# Antibody Fv substitutions against a staphylococcal 4-fold beta flower protein

The site on this Staphylococcus 4-fold beta flower domain-containing protein posed a problem of mixed chemistry. It held several lysines and arginines, along with a helix bearing acidic, polar and aliphatic side chains. An antibody covering such a surface has to compensate for the water it strips from the charged groups. None of the antibodies described here was made or assayed, and all structures and binding effects are predictions.

Target sequence: MNFYDRNGNATAYTEDNTHVYLFNGKAVVYFQCNKVYGFNGSHLGWFENGCIRDLKGKCVMFSSKASGGPIKPIKNKAPGKNIKEDMPIKKNRKQVKIKNIYHIAWSRLSGIDFLLQGV

Starting Fv: VH: EVQLVESGAEVKKPGSSVKVSCKASGGSFSSAQFSWVRQAPGQGLEWMGRILNRAGDTRYAQKFQGRVTITADESTSTAYMELSSLRSEDTAVYYCARADLDTPVDGMAYWGQGTTVTVSS VL: QSALTQPASVSGSLGQSVTISCTGTSSDYNPQPMVSWYQQHPGKAPNLMIYDNKRAPGVSNRFSGSKSGNTASLTISGLQAEDEADYYCSSLAKTDVEVFGGGTKLTVL

Modelled complex:
Amino acid sequence: MNFYDRNGNATAYTEDNTHVYLFNGKAVVYFQCNKVYGFNGSHLGWFENGCIRDLKGKCVMFSSKASGGPIKPIKNKAPGKNIKEDMPIKKNRKQVKIKNIYHIAWSRLSGIDFLLQGV
Amino acid sequence: EVQLVESGAEVKKPGSSVKVSCKASGGSFSSAQFSWVRQAPGQGLEWMGRILNRAGDTRYAQKFQGRVTITADESTSTAYMELSSLRSEDTAVYYCARADLDTPVDGMAYWGQGTTVTVSS
Amino acid sequence: QSALTQPASVSGSLGQSVTISCTGTSSDYNPQPMVSWYQQHPGKAPNLMIYDNKRAPGVSNRFSGSKSGNTASLTISGLQAEDEADYYCSSLAKTDVEVFGGGTKLTVL
């Protein structure tokens, strides 16, 4: 499952529906139920209805299963996957942030900028 | 309460560089986006670029690409903007502005007092 | 400078309502028509008034944001003398850069 940014570029992917990798092979976030966590333990947002959303309820990235949120661009061809790097140790999860109502807007964060908050 | 305090006014010659500082207090420095916005005398606001403090990731307006460098130092809670190859058209007030990444408010909610940079021969 | 388009000036009488428009000049600069609004008094830094059609904390309910098509609007009701200022809209462009409108000077008569 690929995650595409607001410009239709594939930014990251998951193969186990739990761990998310950049195409360079780096693991960057993981899902706990519908919550998105960095490996540093930070709660970064939610994954629901095929969309990754930030703490403001705004869409950061979408998958092919996305519904709701902003109008999505055409998906560009995804890059090749590099060899996966060793997965970082998951630090203790920090407090879950208050869940905001789904927003129809794109996040101010690019897909990469969102994912790197957890590293 | 979040406060942003900028460095003092500067007078520069054409072709030189200026580095403006923005000292933050209150809030989480790492969970912030710092933007730089300038305003020439009698003109509107002009967005120059921003940094995401935790990742160190930057974006610059095309007009300033290659001349502007935005940095952040978590140990001193200070953001910096450096503008090189100064011209008389760069005479302006330079603001730093903060957006929180971990709250519902989406926008530049906190502003420095502004730094006047004068470029004259 | 591609910018969001605002009228250069608007005016209104004390106690009346005024609306300031903000229209995208290119689909590349307005891929999502949610804008923020900033108020600036002379010699002062800008102040966030509206984000995503919501009032920023501490902002009077006389200020409201709305959107219709490709145009966002700031409406100020019950005009007061202190509302006389410059007003800027801003939005995120497709290239993940912020864009400001040219600004609107509000005069309270």

Residues are numbered sequentially along each chain. Each candidate was made from, and compared with, the best design up to that point, called the template.

Candidate 1. Heavy-chain Asp106 to Val, in CDR-H3, was predicted to destabilize the complex severely. The aspartate had formed salt bridges with target Lys58 and Arg108 and rested against target Lys56. With valine, no reliable binding pose emerged. The likely cause was the loss of a carboxylate amid three basic side chains, whose charge a hydrocarbon cannot balance. The starting Fv remained the template.

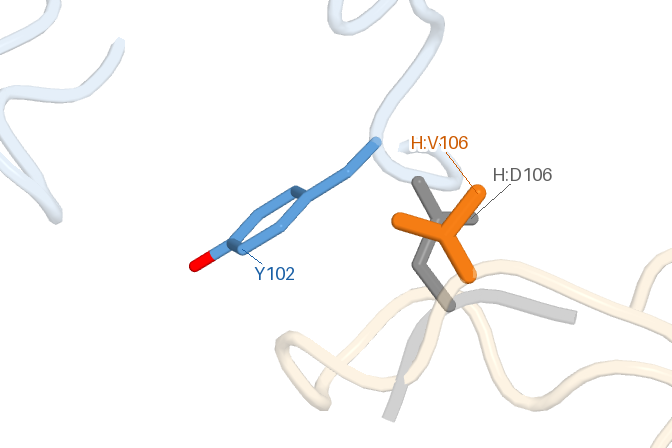
Heavy-chain Asp106 to Val with target Tyr102, the old binder overlaid on the new pose, showing the old side chain in gray, the new in orange and the target in blue. Dashes in these pictures mark polar contacts in a single prediction; some don't hold up in repeat predictions, and the text doesn't count them.

Candidate 2. Light-chain Glu98 to Gln, in CDR-L3, underperformed by a wide margin in silico and was dropped. The glutamate had made a salt bridge with target Arg108, whereas the variant could not be placed on the target with confidence. Glutamine has nearly the same size and can still form hydrogen bonds, which suggested that the negative charge was what mattered.

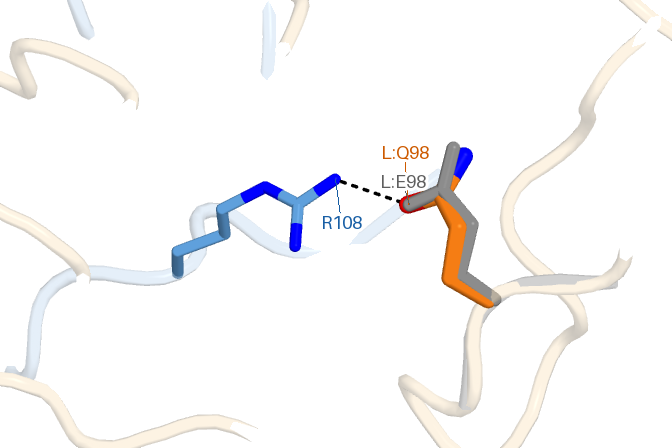
Light-chain Glu98 to Gln with target Arg108, the old binder overlaid on the new pose.

Candidate 3. Light-chain Lys94 to Tyr, also in CDR-L3, was predicted to be neutral. Both side chains only grazed target Arg6 and Asn7, so the position was probably too peripheral for the exchange of a positive charge for an aromatic ring to register. Lysine stayed.

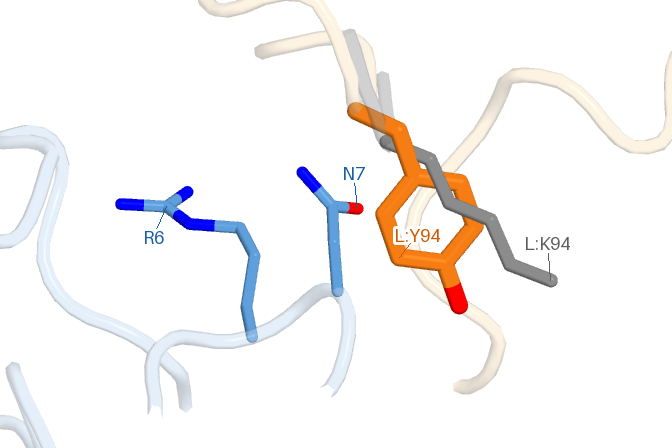
Light-chain Lys94 to Tyr with target Arg6 and Asn7.

Candidate 4. Heavy-chain Ala99 to Glu, in CDR-H3, greatly outperformed the template in silico and replaced it. Alanine had made no consistent contact, while glutamate formed salt bridges with target Lys56 and Arg108 and lay against the latter. Elsewhere, heavy-chain Arg59 paired with target Asp113, and heavy-chain Arg54 and Asp102 met target Ser42 and Leu55, respectively. Heavy-chain Leu101 lost its packing against target Leu109. The gain could have come from charge, from a larger side chain filling space or from the wider adjustment, and this candidate alone could not separate them.

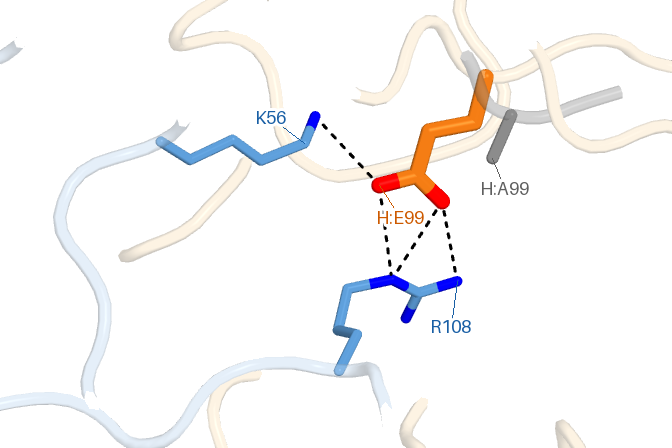
Heavy-chain Ala99 to Glu with target Lys56 and Arg108.

Candidate 5. Heavy-chain Asp57 to Thr, in CDR-H2, was predicted to be beneficial and was carried forward. The aspartate had sat close to target Asp113, placing two negative charges together. Threonine formed a hydrogen bond with that residue, plausibly turning a repulsion into an attraction. Heavy-chain Leu52 and Ala55 also settled against Gln117 on the same target helix, although heavy-chain Asp102 drew away from target Leu55.

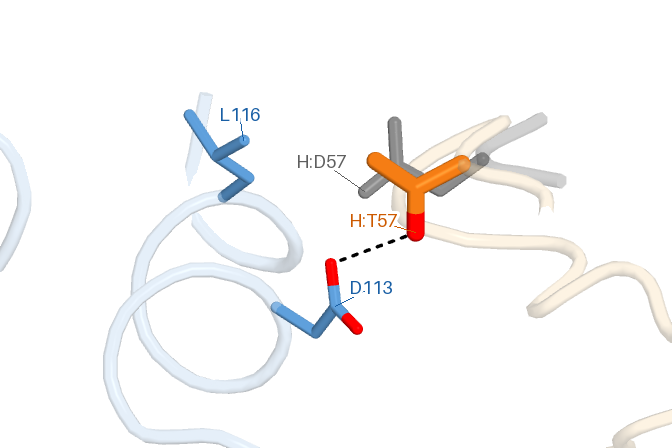
Heavy-chain Asp57 to Thr with target Asp113 and Leu116.

Candidate 6. Heavy-chain Arg54 to Lys, in CDR-H2, matched the template in silico and was not adopted. Lysine preserved the positive charge and the contact with target Gln117, but gave up arginine's hydrogen bond and packing with target Ser42. Light-chain Asp52 meanwhile gained contact with target His103. The lost hydrogen bond appeared to be dispensable.

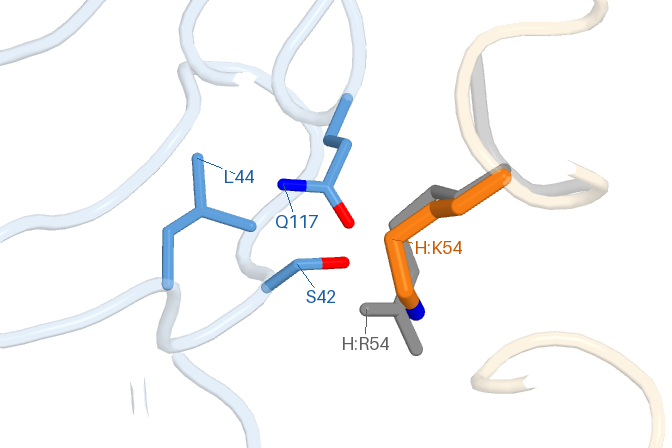
Heavy-chain Arg54 to Lys with target Ser42, Leu44 and Gln117.

Candidate 7. Light-chain Pro33 to Ile, in CDR-L1, was predicted to stabilize the complex, and this candidate became the template. Proline had no lasting contact, whereas isoleucine nestled against target Arg6 and Arg108, whose long side chains offer nonpolar surface as well as charge. Neighboring light-chain Gln32 gained packing with target Ile71, a hydrogen bond to that residue's backbone, and a backbone-to-backbone hydrogen bond with target Trp106. Removing proline's constraint may have let the loop fit more closely. In exchange, heavy-chain Asp106 lost a salt bridge to target Lys56 and its packing with target Lys58 and Arg108.

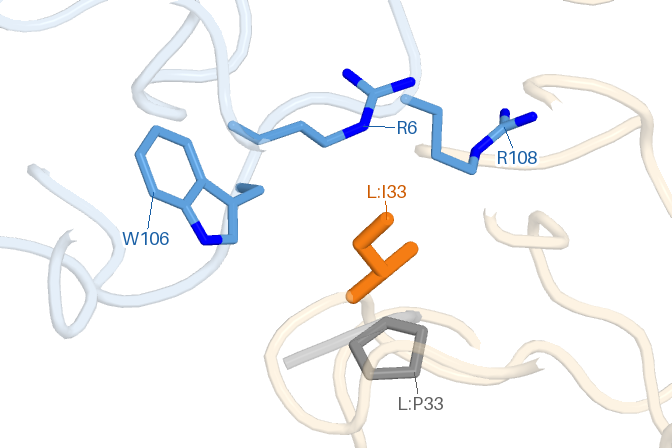
Light-chain Pro33 to Ile with target Arg6, Trp106 and Arg108.

Candidate 8. Heavy-chain Arg54 to Lys, repeated on the new template, again had a neutral predicted effect. Both residues leaned on target Gln117, but this time it was lysine that formed a hydrogen bond with target Ser42. Neither losing nor gaining that bond had shifted the outcome, so it probably contributed little. Arginine was retained.

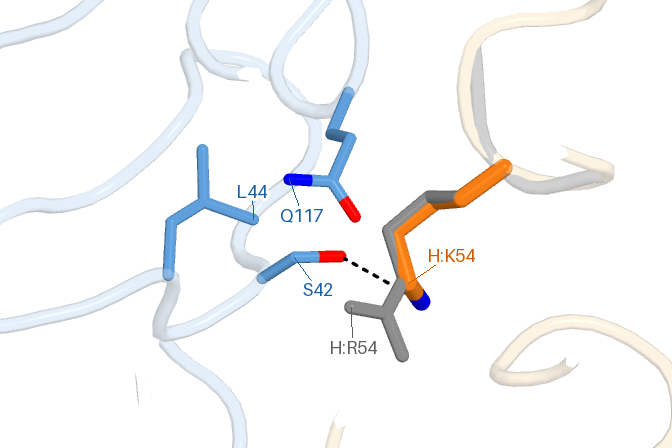
Heavy-chain Arg54 to Lys with target Ser42, Leu44 and Gln117.

Candidate 9. Light-chain Asn30 to Asp, in CDR-L1, left predicted stability about the same and was set aside. Either residue merely brushed target Trp106, and the added charge found no partner on the target. Light-chain Ile33 gained contact with that tryptophan and light-chain Lys94 gained a backbone hydrogen bond with target Asn7, without evident benefit.

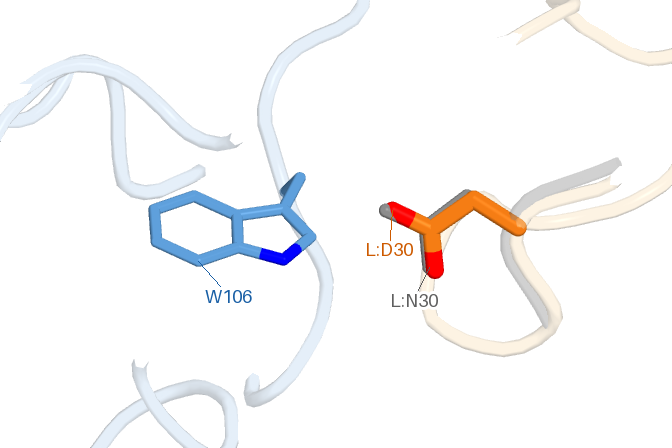
Light-chain Asn30 to Asp with target Trp106.

Candidate 10. Heavy-chain Glu99 to Trp performed on a par with the template in silico. The salt bridges to target Lys56 and Arg108 disappeared, and the indole lay against the arginine instead. Light-chain Met34 and Ser90 gained backbone hydrogen bonds with target Arg108, and heavy-chain Arg54 gained a hydrogen bond to target Gln117. These contacts may have offset the loss, or the charge may never have been essential. Glutamate stayed.

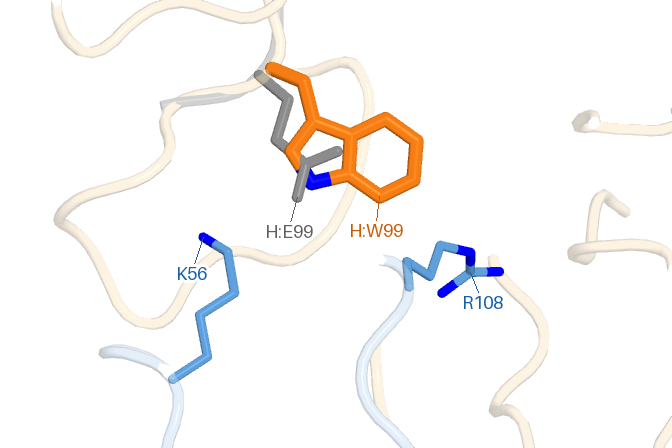
Heavy-chain Glu99 to Trp with target Lys56 and Arg108.

Candidate 11. Heavy-chain Glu99 to Leu was likewise predicted to be neutral, leaving the template unchanged. Leucine lost both salt bridges and scarcely reached target Lys56. Light-chain Met34 again made a backbone hydrogen bond with target Arg108, while heavy-chain Arg54 approached the like charge of target Lys97. With three such different side chains performing alike, the earlier gain over alanine may have owed more to bulk than to charge, though the contacts did not settle this.

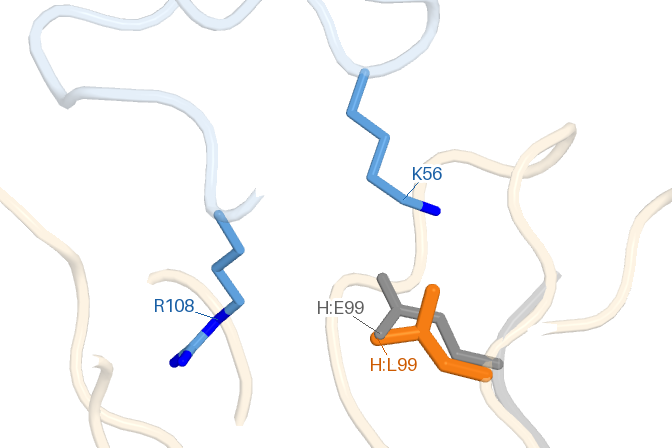
Heavy-chain Glu99 to Leu with target Lys56 and Arg108.

Candidate 12. Light-chain Asp52 to Asn, in CDR-L2, made no appreciable difference in silico and was not kept. The salt bridge with target Lys58 became a hydrogen bond, and packing against target His103 persisted. A neutral polar partner seemed sufficient, perhaps because heavy-chain Asp106 also paired with that lysine.

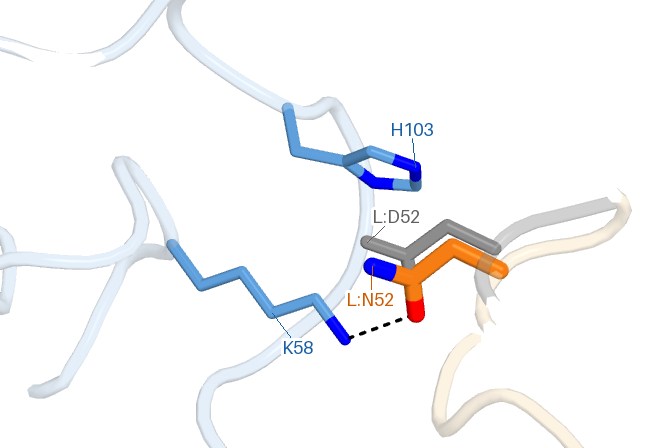
Light-chain Asp52 to Asn with target Lys58 and His103.

Candidate 13. For light-chain Glu98 to Asp, the prediction was neutral, and glutamate remained. The shorter acid kept the salt bridge with target Arg108 but no longer packed against it, and heavy-chain Arg50 lost its salt bridge with target Asp113. Set beside the glutamine of candidate 2, this implied that charge counted for more than length here.

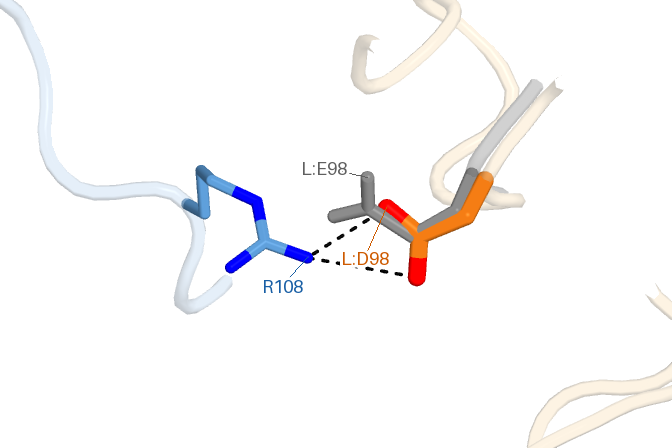
Light-chain Glu98 to Asp with target Arg108.

Candidate 14. Light-chain Leu92 to Trp, in CDR-L3, was predicted to be deleterious and was discarded. Leucine had rested on target Arg108. Tryptophan touched both that residue and target Arg6, and heavy-chain Asp106 regained packing with target Arg108. The added contacts did not explain the decline, although the large, rigid ring may have crowded this part of the interface.

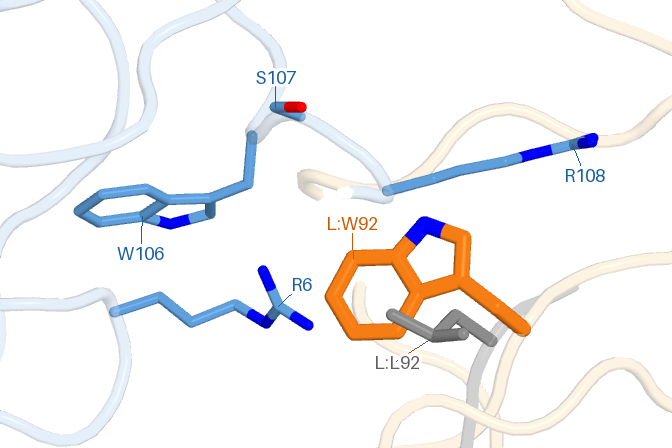
Light-chain Leu92 to Trp with target Arg6, Trp106, Ser107 and Arg108.

Candidate 15. Heavy-chain Arg59 to His, in CDR-H2, neither outperformed nor underperformed in silico. Arginine's hydrogen bond to target Ser110 and salt bridge with target Asp113 gave way to a hydrogen bond from histidine to that aspartate. Heavy-chain Arg50 also lost its salbridge partner there, which suggested that hydrogen bonding could serve the target aspartate about as well as ion pairing. The template kept arginine.

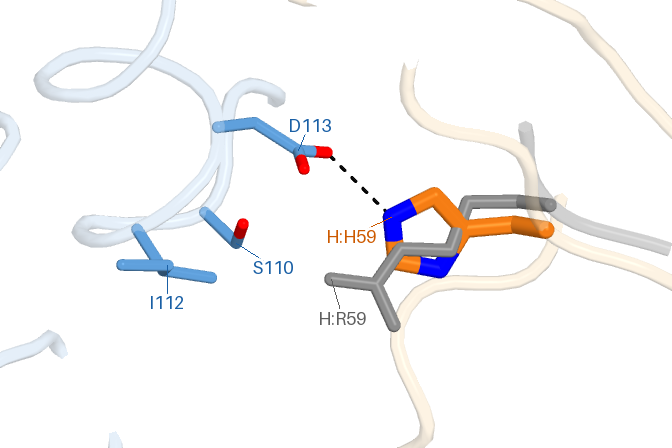
Heavy-chain Arg59 to His with target Ser110, Ile112 and Asp113.

Candidate 16. Heavy-chain Leu101 to Ile, in CDR-H3, was predicted to be neutral and was not carried forward. Both isomers only skimmed target Leu55, Lys56 and Gln117, and isoleucine lost a faint contact with target Leu109. Light-chain Lys94 gained a backbone hydrogen bond with target Asn7. Branching presumably mattered little in so loosely engaged a side chain.

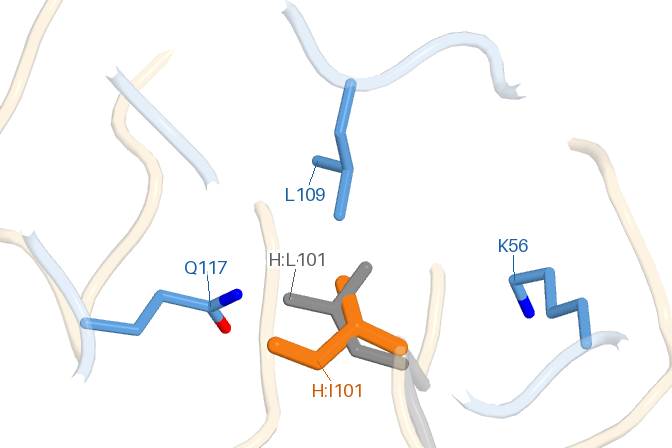
Heavy-chain Leu101 to Ile with target Lys56, Leu109 and Gln117.

The best design overall was candidate 7, which combined three substitutions: heavy-chain Ala99 to Glu, heavy-chain Asp57 to Thr and light-chain Pro33 to Ile. It far outperformed the starting Fv in silico, and its interface was modelled with confidence.

Final Fv: VH: EVQLVESGAEVKKPGSSVKVSCKASGGSFSSAQFSWVRQAPGQGLEWMGRILNRAGTTRYAQKFQGRVTITADESTSTAYMELSSLRSEDTAVYYCAREDLDTPVDGMAYWGQGTTVTVSS VL: QSALTQPASVSGSLGQSVTISCTGTSSDYNPQIMVSWYQQHPGKAPNLMIYDNKRAPGVSNRFSGSKSGNTASLTISGLQAEDEADYYCSSLAKTDVEVFGGGTKLTVL

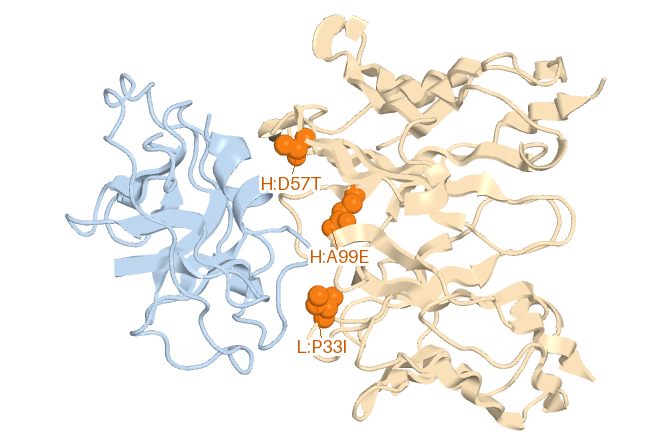
The whole final complex, with the target in pale blue, the binder in pale orange and the side chains that differ from the start as orange spheres.

Above all, the predictions favored acidic partners for target Arg108: aspartate at heavy-chain 106, which also paired with target Lys58, and either acid at light-chain 98. Around that arginine they favored aliphatic packing from light-chain Ile33 and Leu92. Heavy-chain 99 appeared to need something larger than alanine, with glutamate, tryptophan and leucine serving similarly. Backbone hydrogen bonds from CDR-H3 to target Lys56, and from CDR-L1 to target Trp106, supported the modelled interface.

At the target helix, the predictions favored hydrogen-bond donors facing Asp113, namely threonine at heavy-chain 57 and arginine or histidine at heavy-chain 59. They disfavored an acid beside that aspartate, loss of charge at heavy-chain 106 or light-chain 98, proline at light-chain 33 and tryptophan at light-chain 92.